# Reshaping a nanobody against an archaeal metal-dependent regulator

The starting design was a nanobody (VHH) that placed its three binding loops against a largely helical surface of a metal-dependent transcriptional regulator from an Archaeoglobi archaeon. Every structure and outcome described here was computed, not measured.

Target sequence: MKFEDYLMAIHKLEREKGYARNKDIAKMLRVSASTVSEMLKKLDDEGYVLFEKYFGARLTEKGKEFVKFLGERRRVILEFLLSIGAERELAEEQTCLMEHVIKPEVLELMKRNLESSKEGSR

Starting nanobody: QVQLVETGGGLVQAGGSLRLSCAASGRLSDISPMAWFRQAPGTEREFVALILGKYVTEYADSVKGRFVISRDNDKNMAYLQMNSLKSEDTAIYYCGAALGFVSLDAVKRGRDLYWGQGTQVTVSS

The two are predicted to dock like this:
Amino acid sequence: MKFEDYLMAIHKLEREKGYARNKDIAKMLRVSASTVSEMLKKLDDEGYVLFEKYFGARLTEKGKEFVKFLGERRRVILEFLLSIGAERELAEEQTCLMEHVIKPEVLELMKRNLESSKEGSR
Amino acid sequence: QVQLVETGGGLVQAGGSLRLSCAASGRLSDISPMAWFRQAPGTEREFVALILGKYVTEYADSVKGRFVISRDNDKNMAYLQMNSLKSEDTAIYYCGAALGFVSLDAVKRGRDLYWGQGTQVTVSS
Repeated sequence: MKFEDYLMAIHKLEREKGYARNKDIAKMLRVSASTVSEMLKKLDDEGYVLFEKYFGARLTEKGKEFVKFLGERRRVILEFLLSIGAERELAEEQTCLMEHVIKPEVLELMKRNLESSKEGSR
Repeated sequence: QVQLVETGGGLVQAGGSLRLSCAASGRLSDISPMAWFRQAPGTEREFVALILGKYVTEYADSVKGRFVISRDNDKNMAYLQMNSLKSEDTAIYYCGAALGFVSLDAVKRGRDLYWGQGTQVTVSS
């Protein structure tokens, strides 16, 4: 289970319950509680989450910004593929394949290309 | 975890050029932005330039067109080529680097960066 899935699960649980408890994360992602604890420590060490002993995890500002990035990633890839003439069904299929492997540098370049095209079409 | 060393500062006449270098020790990836900031006496540290990977760059308006940031990921090196220097460019220049993903907006605000010791740039008229 990728760390991105954990951040997205924590985001959802934080919105719904105020904190993401280990048991709720484990249930949502269908992994063991020990696996959740191991990943949460890694995410805390990297500054994406704050772990509170009795309440569970919350996203830091860095974590919230990364979750926002993940939520926008699909839209940028799809819009870019459409802008170069891909048919929508094909573009959606390729977006699903690409979104998990695309590097942030490439995604930013796609975003800038879309913005440049819009400004040029004013 | 990441240590940064800036070099290349010094005294230069207005209109001149300098090239700053930043060597990063530790693990940086292509998703790890690097940045230059500067601080003049009595001011807050201000953003100068950033680079994500090799090709995504941003500049403060005050240096746009005069400064060029570049990066050599194989050596964990970032460079700041400073041309057409002005007296208002006088400052301590700091290299910053992120470990892993950090948004470009957070980098420009100086958040979640490891910092070097800084190198003095002095532009005389």

Residues are numbered sequentially along each chain, not by an antibody convention. In CDR1, Asp30 formed a salt bridge with target Lys103, and Ile31 lay against target Pro104. CDR2 ran along the target helix bearing Pro104, Glu105, Glu108, Leu109 and Arg112, mixing backbone hydrogen bonds with side-chain contacts. In CDR3, Phe101 met target Phe66, Phe69 and Pro104, while Arg109 and Arg111 paired with target Glu65.

## 1. Phe101 to Met

The first candidate replaced Phe101 of CDR3, which rested against target Phe66, Phe69 and Pro104 and shared a backbone hydrogen bond with target Tyr48. Predicted affinity fell, and the starting design remained the incumbent. No reliable binding pose emerged. A flexible methionine probably could not reproduce the broad, flat surface that the ring offered its neighbours.

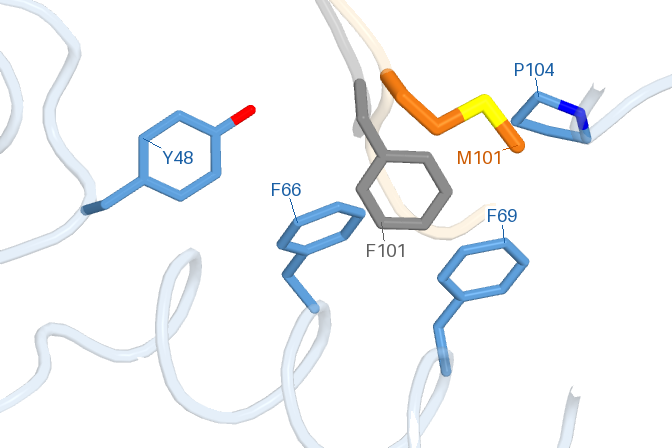
Phe101 to Met, overlaid on the earlier pose, with the old side chain in gray, the new in orange, and target Tyr48, Phe66, Phe69 and Pro104 in blue. The close-ups each come from a single predicted structure, whose polar contacts are dashed; a bond that most other predictions lack is treated as absent in the text.

## 2. Val56 to Asp

Val56 of CDR2 nestled among target Glu105, Glu108 and Leu109. With aspartate there, predicted affinity fell, and the candidate could not be placed with confidence. The likely difficulty was a negative charge brought close to the glutamates, along with the loss of a nonpolar partner for the leucine.

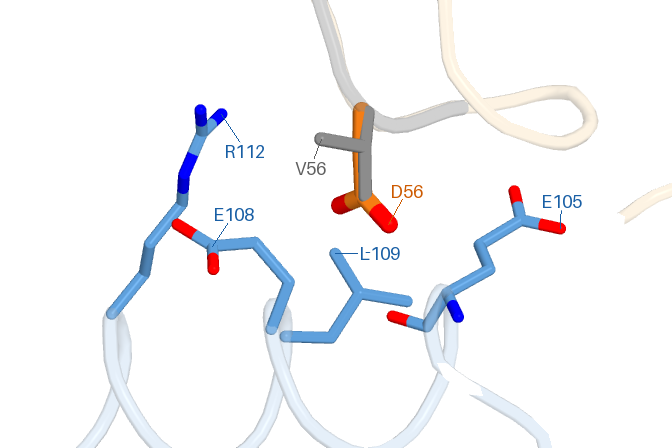
Val56 to Asp, overlaid on the earlier pose, with target Glu105, Glu108, Leu109 and Arg112.

## 3. Gly100 to Arg

Gly100 of CDR3 had no consistent contact with the target. Predicted affinity rose on substitution with arginine, and this candidate became the incumbent. Arg100 lay against target Phe3 and formed a salt bridge with target Glu46, suggesting that its long chain and charged tip recruited unused surface.

Other contacts shifted too. Binder Phe101 gave up target Tyr48 and Phe66, the latter now touched by binder Val102. In CDR2, Val56 gained a backbone hydrogen bond with target Glu105, and Thr57 lost its own with target Arg112.

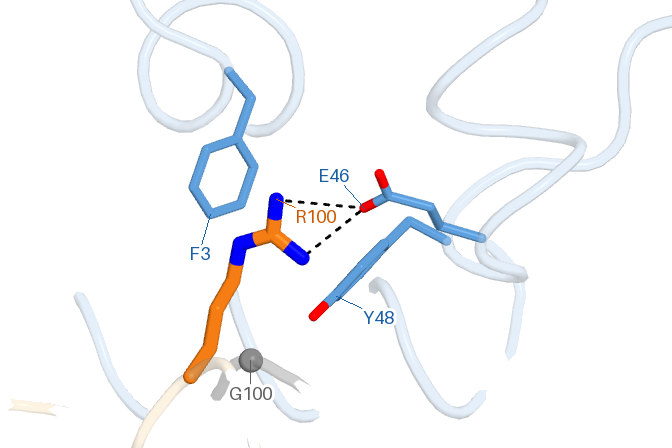
Gly100 to Arg, with target Phe3, Glu46 and Tyr48.

## 4. Ile31 to Glu

In the new incumbent, Ile31 of CDR1 touched target Lys103 and Pro104. Predicted affinity rose with glutamate, and the substitution was carried forward. Glu31 touched the same residues, so the contacts alone did not explain the gain, although attraction to the positive lysine was a plausible contributor.

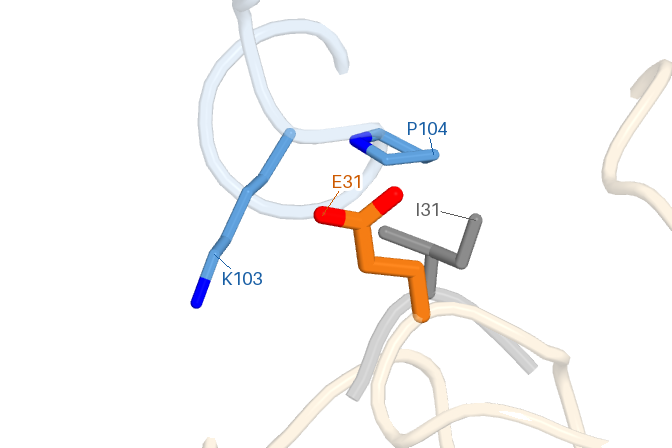
Ile31 to Glu, beside target Lys103 and Pro104.

## 5. Arg100 to Thr

Binder Arg100 now leaned on target Phe3 and Phe66 while pairing with target Glu46. When threonine took its place, predicted affinity fell, so arginine stayed. Of those partners, Thr100 kept only Phe66. A short, neutral side chain apparently lacked the reach and charge to engage the others.

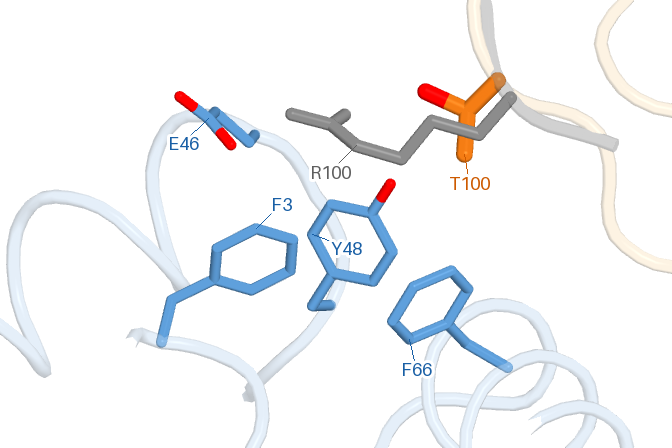
Arg100 to Thr, with target Phe3, Glu46, Tyr48 and Phe66.

## 6. Tyr55 to Asn

Tyr55 of CDR2 lay against target Glu105 and shared a backbone hydrogen bond with it. Asparagine left predicted affinity essentially unchanged, and the incumbent stood. Asn55 preserved the backbone bond and exchanged the packing for another hydrogen bond to the glutamate. Either the exchange was even or this side chain mattered little.

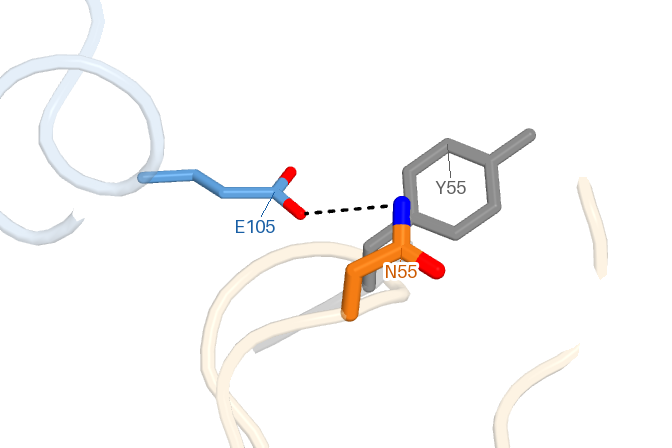
Tyr55 to Asn, beside target Glu105.

## 7. Ala106 to Pro

Ala106 of CDR3 only grazed target Glu65. Predicted affinity fell for the proline candidate, which was set aside. Pro106 made no lasting contact with the target, but so small a loss hardly explained the result. Proline restricts the backbone and lacks an amide hydrogen, so it may have disturbed the loop's shape.

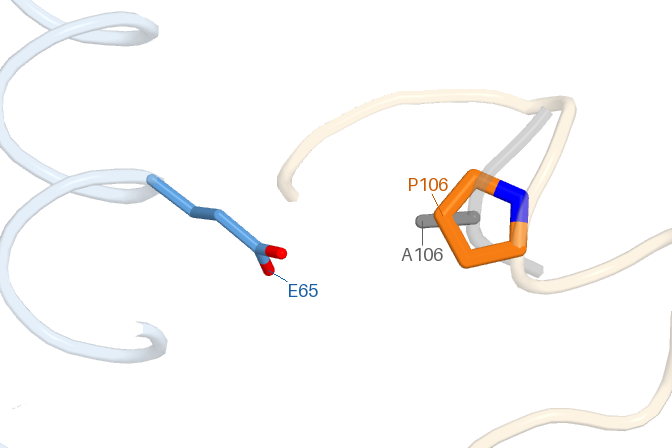
Ala106 to Pro, with target Glu65.

## 8. Gly53 to Tyr and Tyr55 to Lys

This candidate combined two substitutions in CDR2. Gly53 had scarcely reached target Glu105, whereas Tyr55 engaged it through packing and a backbone hydrogen bond. Predicted affinity rose, and both substitutions entered the incumbent.

Tyr53 now lay against Glu105 and shared a backbone hydrogen bond with it, while Lys55 retained the backbone bond at its position. Binder Leu52 traded target Pro104 for Glu108. The new ring may have improved the fit, and lysine may have suited the acidic surroundings, but this comparison could not separate their effects.

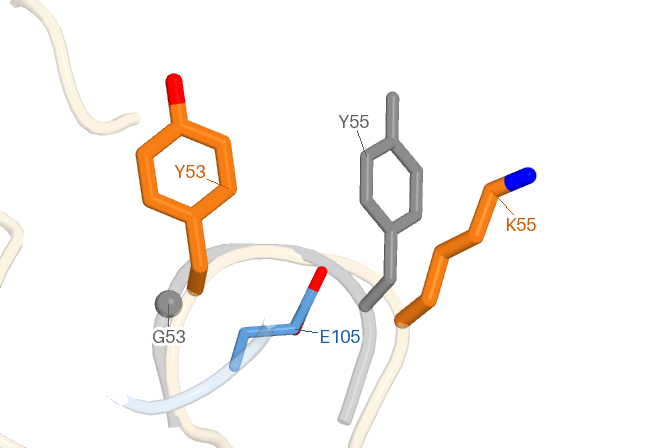
Gly53 to Tyr and Tyr55 to Lys, with target Glu105.

## 9. Asp112 to Asn

Asp112 of CDR3 touched target Lys62 and sat near the like charge of target Glu65. With the neutral amide, predicted affinity held about level, and aspartate was retained. Asn112 kept the lysine contact and hydrogen-bonded to Glu65. Relief of repulsion may have been offset by weaker attraction to the lysine.

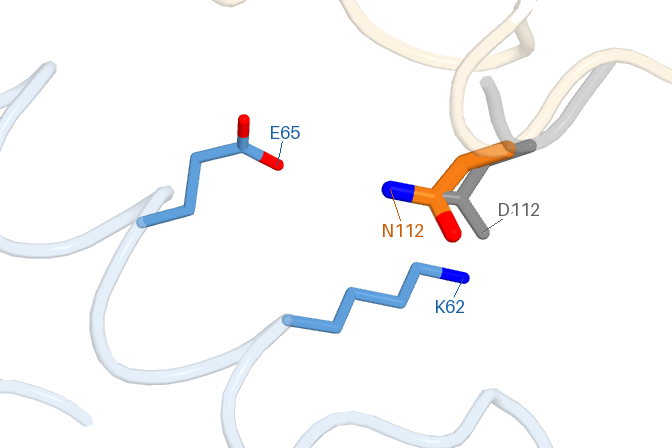
Asp112 to Asn, with target Lys62 and Glu65.

## 10. Leu52 to Val and Val56 to Ile

Both CDR2 residues touched target Glu105 and Glu108. Val56 also reached target Leu109 and had a backbone hydrogen bond with Glu105. Predicted affinity fell sharply when they were changed together, and neither substitution was kept. No dependable pose was found. Shortening one side chain while enlarging the other may have spoiled a close fit, though the blame could not be assigned to either alone.

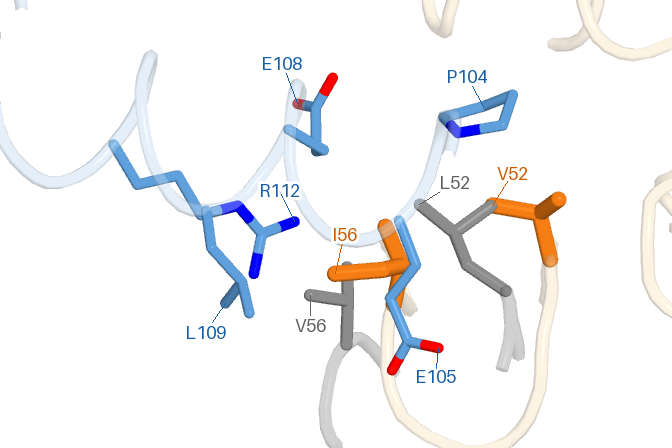
Leu52 to Val and Val56 to Ile, overlaid on the earlier pose, with target Pro104, Glu105, Glu108, Leu109 and Arg112.

## 11. Val102 to Leu

Val102 of CDR3 sat against target Glu65, Phe66 and Phe69. Leucine brought a fall in predicted affinity and was not adopted. It touched the same residues, but neighbouring binder Phe101 lost contact with target Phe69. The longer side chain may have crowded that ring out of position.

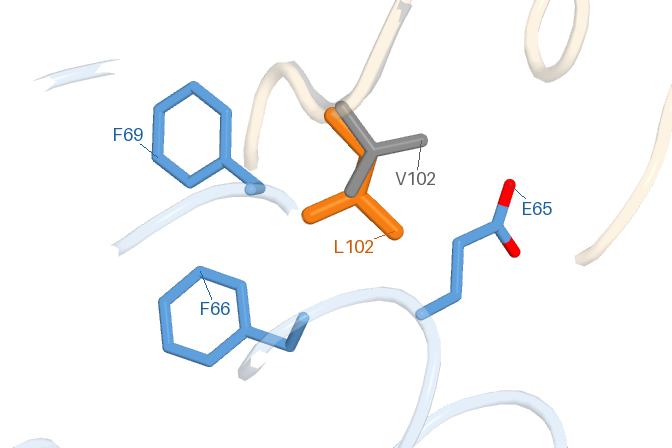
Val102 to Leu, with target Glu65, Phe66 and Phe69.

## 12. Leu52 to Phe

Here binder Leu52, resting on target Glu105 and Glu108, was changed alone. Predicted affinity fell steeply, leaving the incumbent in place. The candidate had no trustworthy pose from which to read contacts. Together with the earlier valine-containing pair, it suggested that this site depended on side-chain shape as well as hydrophobicity.

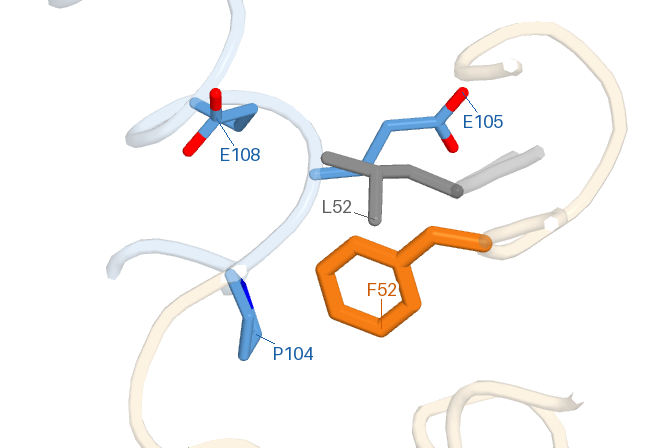
Leu52 to Phe, overlaid on the earlier pose, with target Pro104, Glu105 and Glu108.

## 13. Glu31 to Val

By this stage binder Glu31 formed a salt bridge with target Lys103, besides lying against that lysine and target Pro104. Valine caused a large fall in predicted affinity, and glutamate stayed.

Val31 kept the packing without the salt bridge. Elsewhere, binder Arg27 lost a salt bridge with target Glu46, and binder Tyr53 lost its backbone bond with target Glu105. Binder Arg100 lost a hydrogen bond to target Tyr48 and approached the like charge of target Lys42. Since glutamate outperformed both isoleucine and valine, its charge probably helped to position the wider interface.

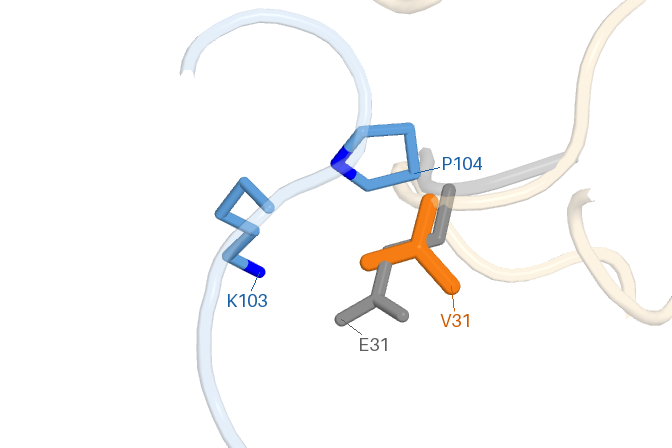
Glu31 to Val, beside target Lys103 and Pro104.

## 14. Tyr53 to His

Tyr53 of CDR2 engaged target Glu105 through packing and a backbone hydrogen bond. Predicted affinity fell with histidine, and the incumbent was unchanged. His53 preserved both interactions, so the contacts left the loss unexplained. Its smaller ring may simply have covered less surface.

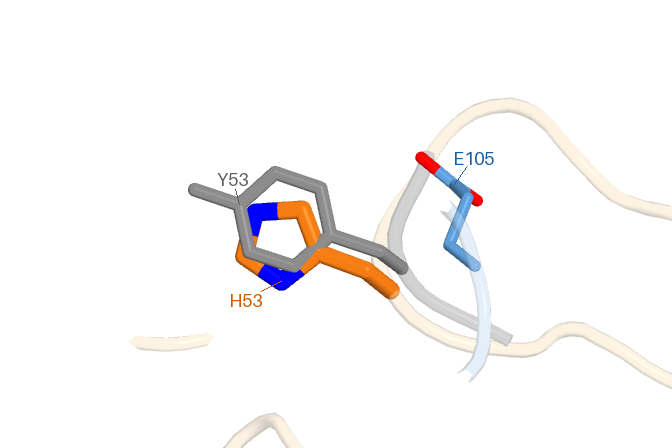
Tyr53 to His, beside target Glu105.

## 15. Tyr53 to Gly

This candidate removed the binder ring that lay on target Glu105, restoring the original glycine while keeping Lys55. Predicted affinity fell, so tyrosine remained. Gly53 merely brushed Glu105, and binder Leu52 returned from target Glu108 to Pro104. Binder Arg27 lost its bridge to target Glu46, and binder Glu31 its packing against target Lys103.

The reversal isolated a contribution from Tyr53, perhaps in seating the loop, but left the value of Lys55 unsettled.

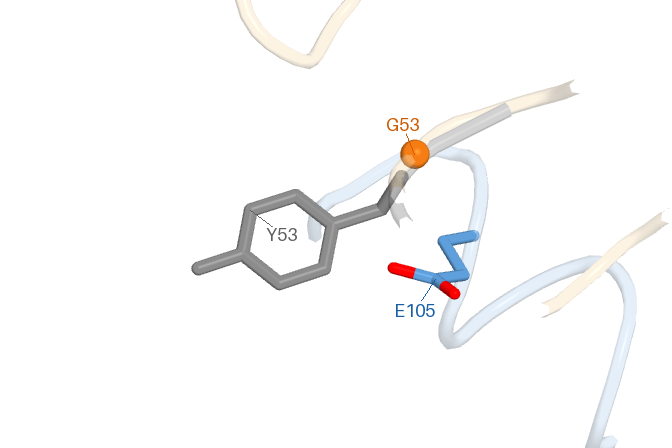
Tyr53 to Gly, with target Glu105.

## 16. Phe101 to Leu

In the incumbent, Phe101 of CDR3 touched target Phe69 and Pro104. Predicted affinity fell markedly with leucine, and the candidate was discarded. Leu101 kept only Pro104. Binder Arg27 and Arg100 both lost their salt bridges with target Glu46, and binder Glu58 came near the like charge of target Glu108. As methionine had also fared poorly, the aromatic ring appeared to be an anchor that supported other contacts.

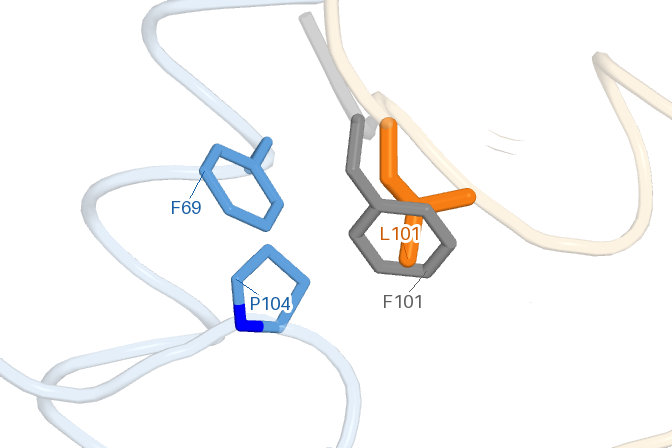
Phe101 to Leu, with target Phe69 and Pro104.

## The resulting design and the target's preferences

The best design was candidate 8, carrying Ile31 to Glu, Gly53 to Tyr, Tyr55 to Lys and Gly100 to Arg. Its predicted affinity stood far above that of the starting design, although confidence in the modelled interface was only moderate.

Final nanobody: QVQLVETGGGLVQAGGSLRLSCAASGRLSDESPMAWFRQAPGTEREFVALILYKKVTEYADSVKGRFVISRDNDKNMAYLQMNSLKSEDTAIYYCGAALRFVSLDAVKRGRDLYWGQGTQVTVSS

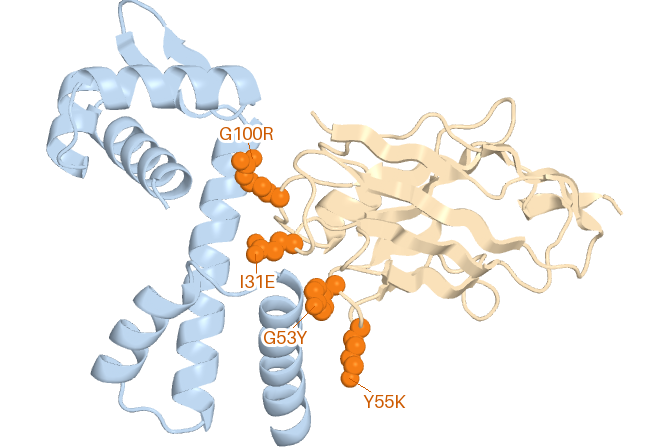
The final complex, with the target in pale blue, the binder in pale orange, and side chains that differ from the start as orange spheres.

The predictions favored a closely fitted nonpolar core. In CDR3, this meant phenylalanine at binder position 101, spanning target Phe69 and Pro104, and a compact valine at 102 against target Phe66 and Phe69. In CDR2, it meant leucine at 52, a large aromatic residue at 53 and valine at 56, with the loop making backbone hydrogen bonds to target Glu105.

Around that core they favored complementary charges: an acidic residue at binder position 31 for target Lys103, and a long basic one at 100 for target Glu46. Binder positions 55 and 112 accepted asparagine without clear gain or loss. The changes they disfavored in the binder were removing the ring at 101, shrinking 53 or 100, making 31 nonpolar, placing an acid at 56 or proline at 106, enlarging 52 or 102, and resizing 52 and 56 together.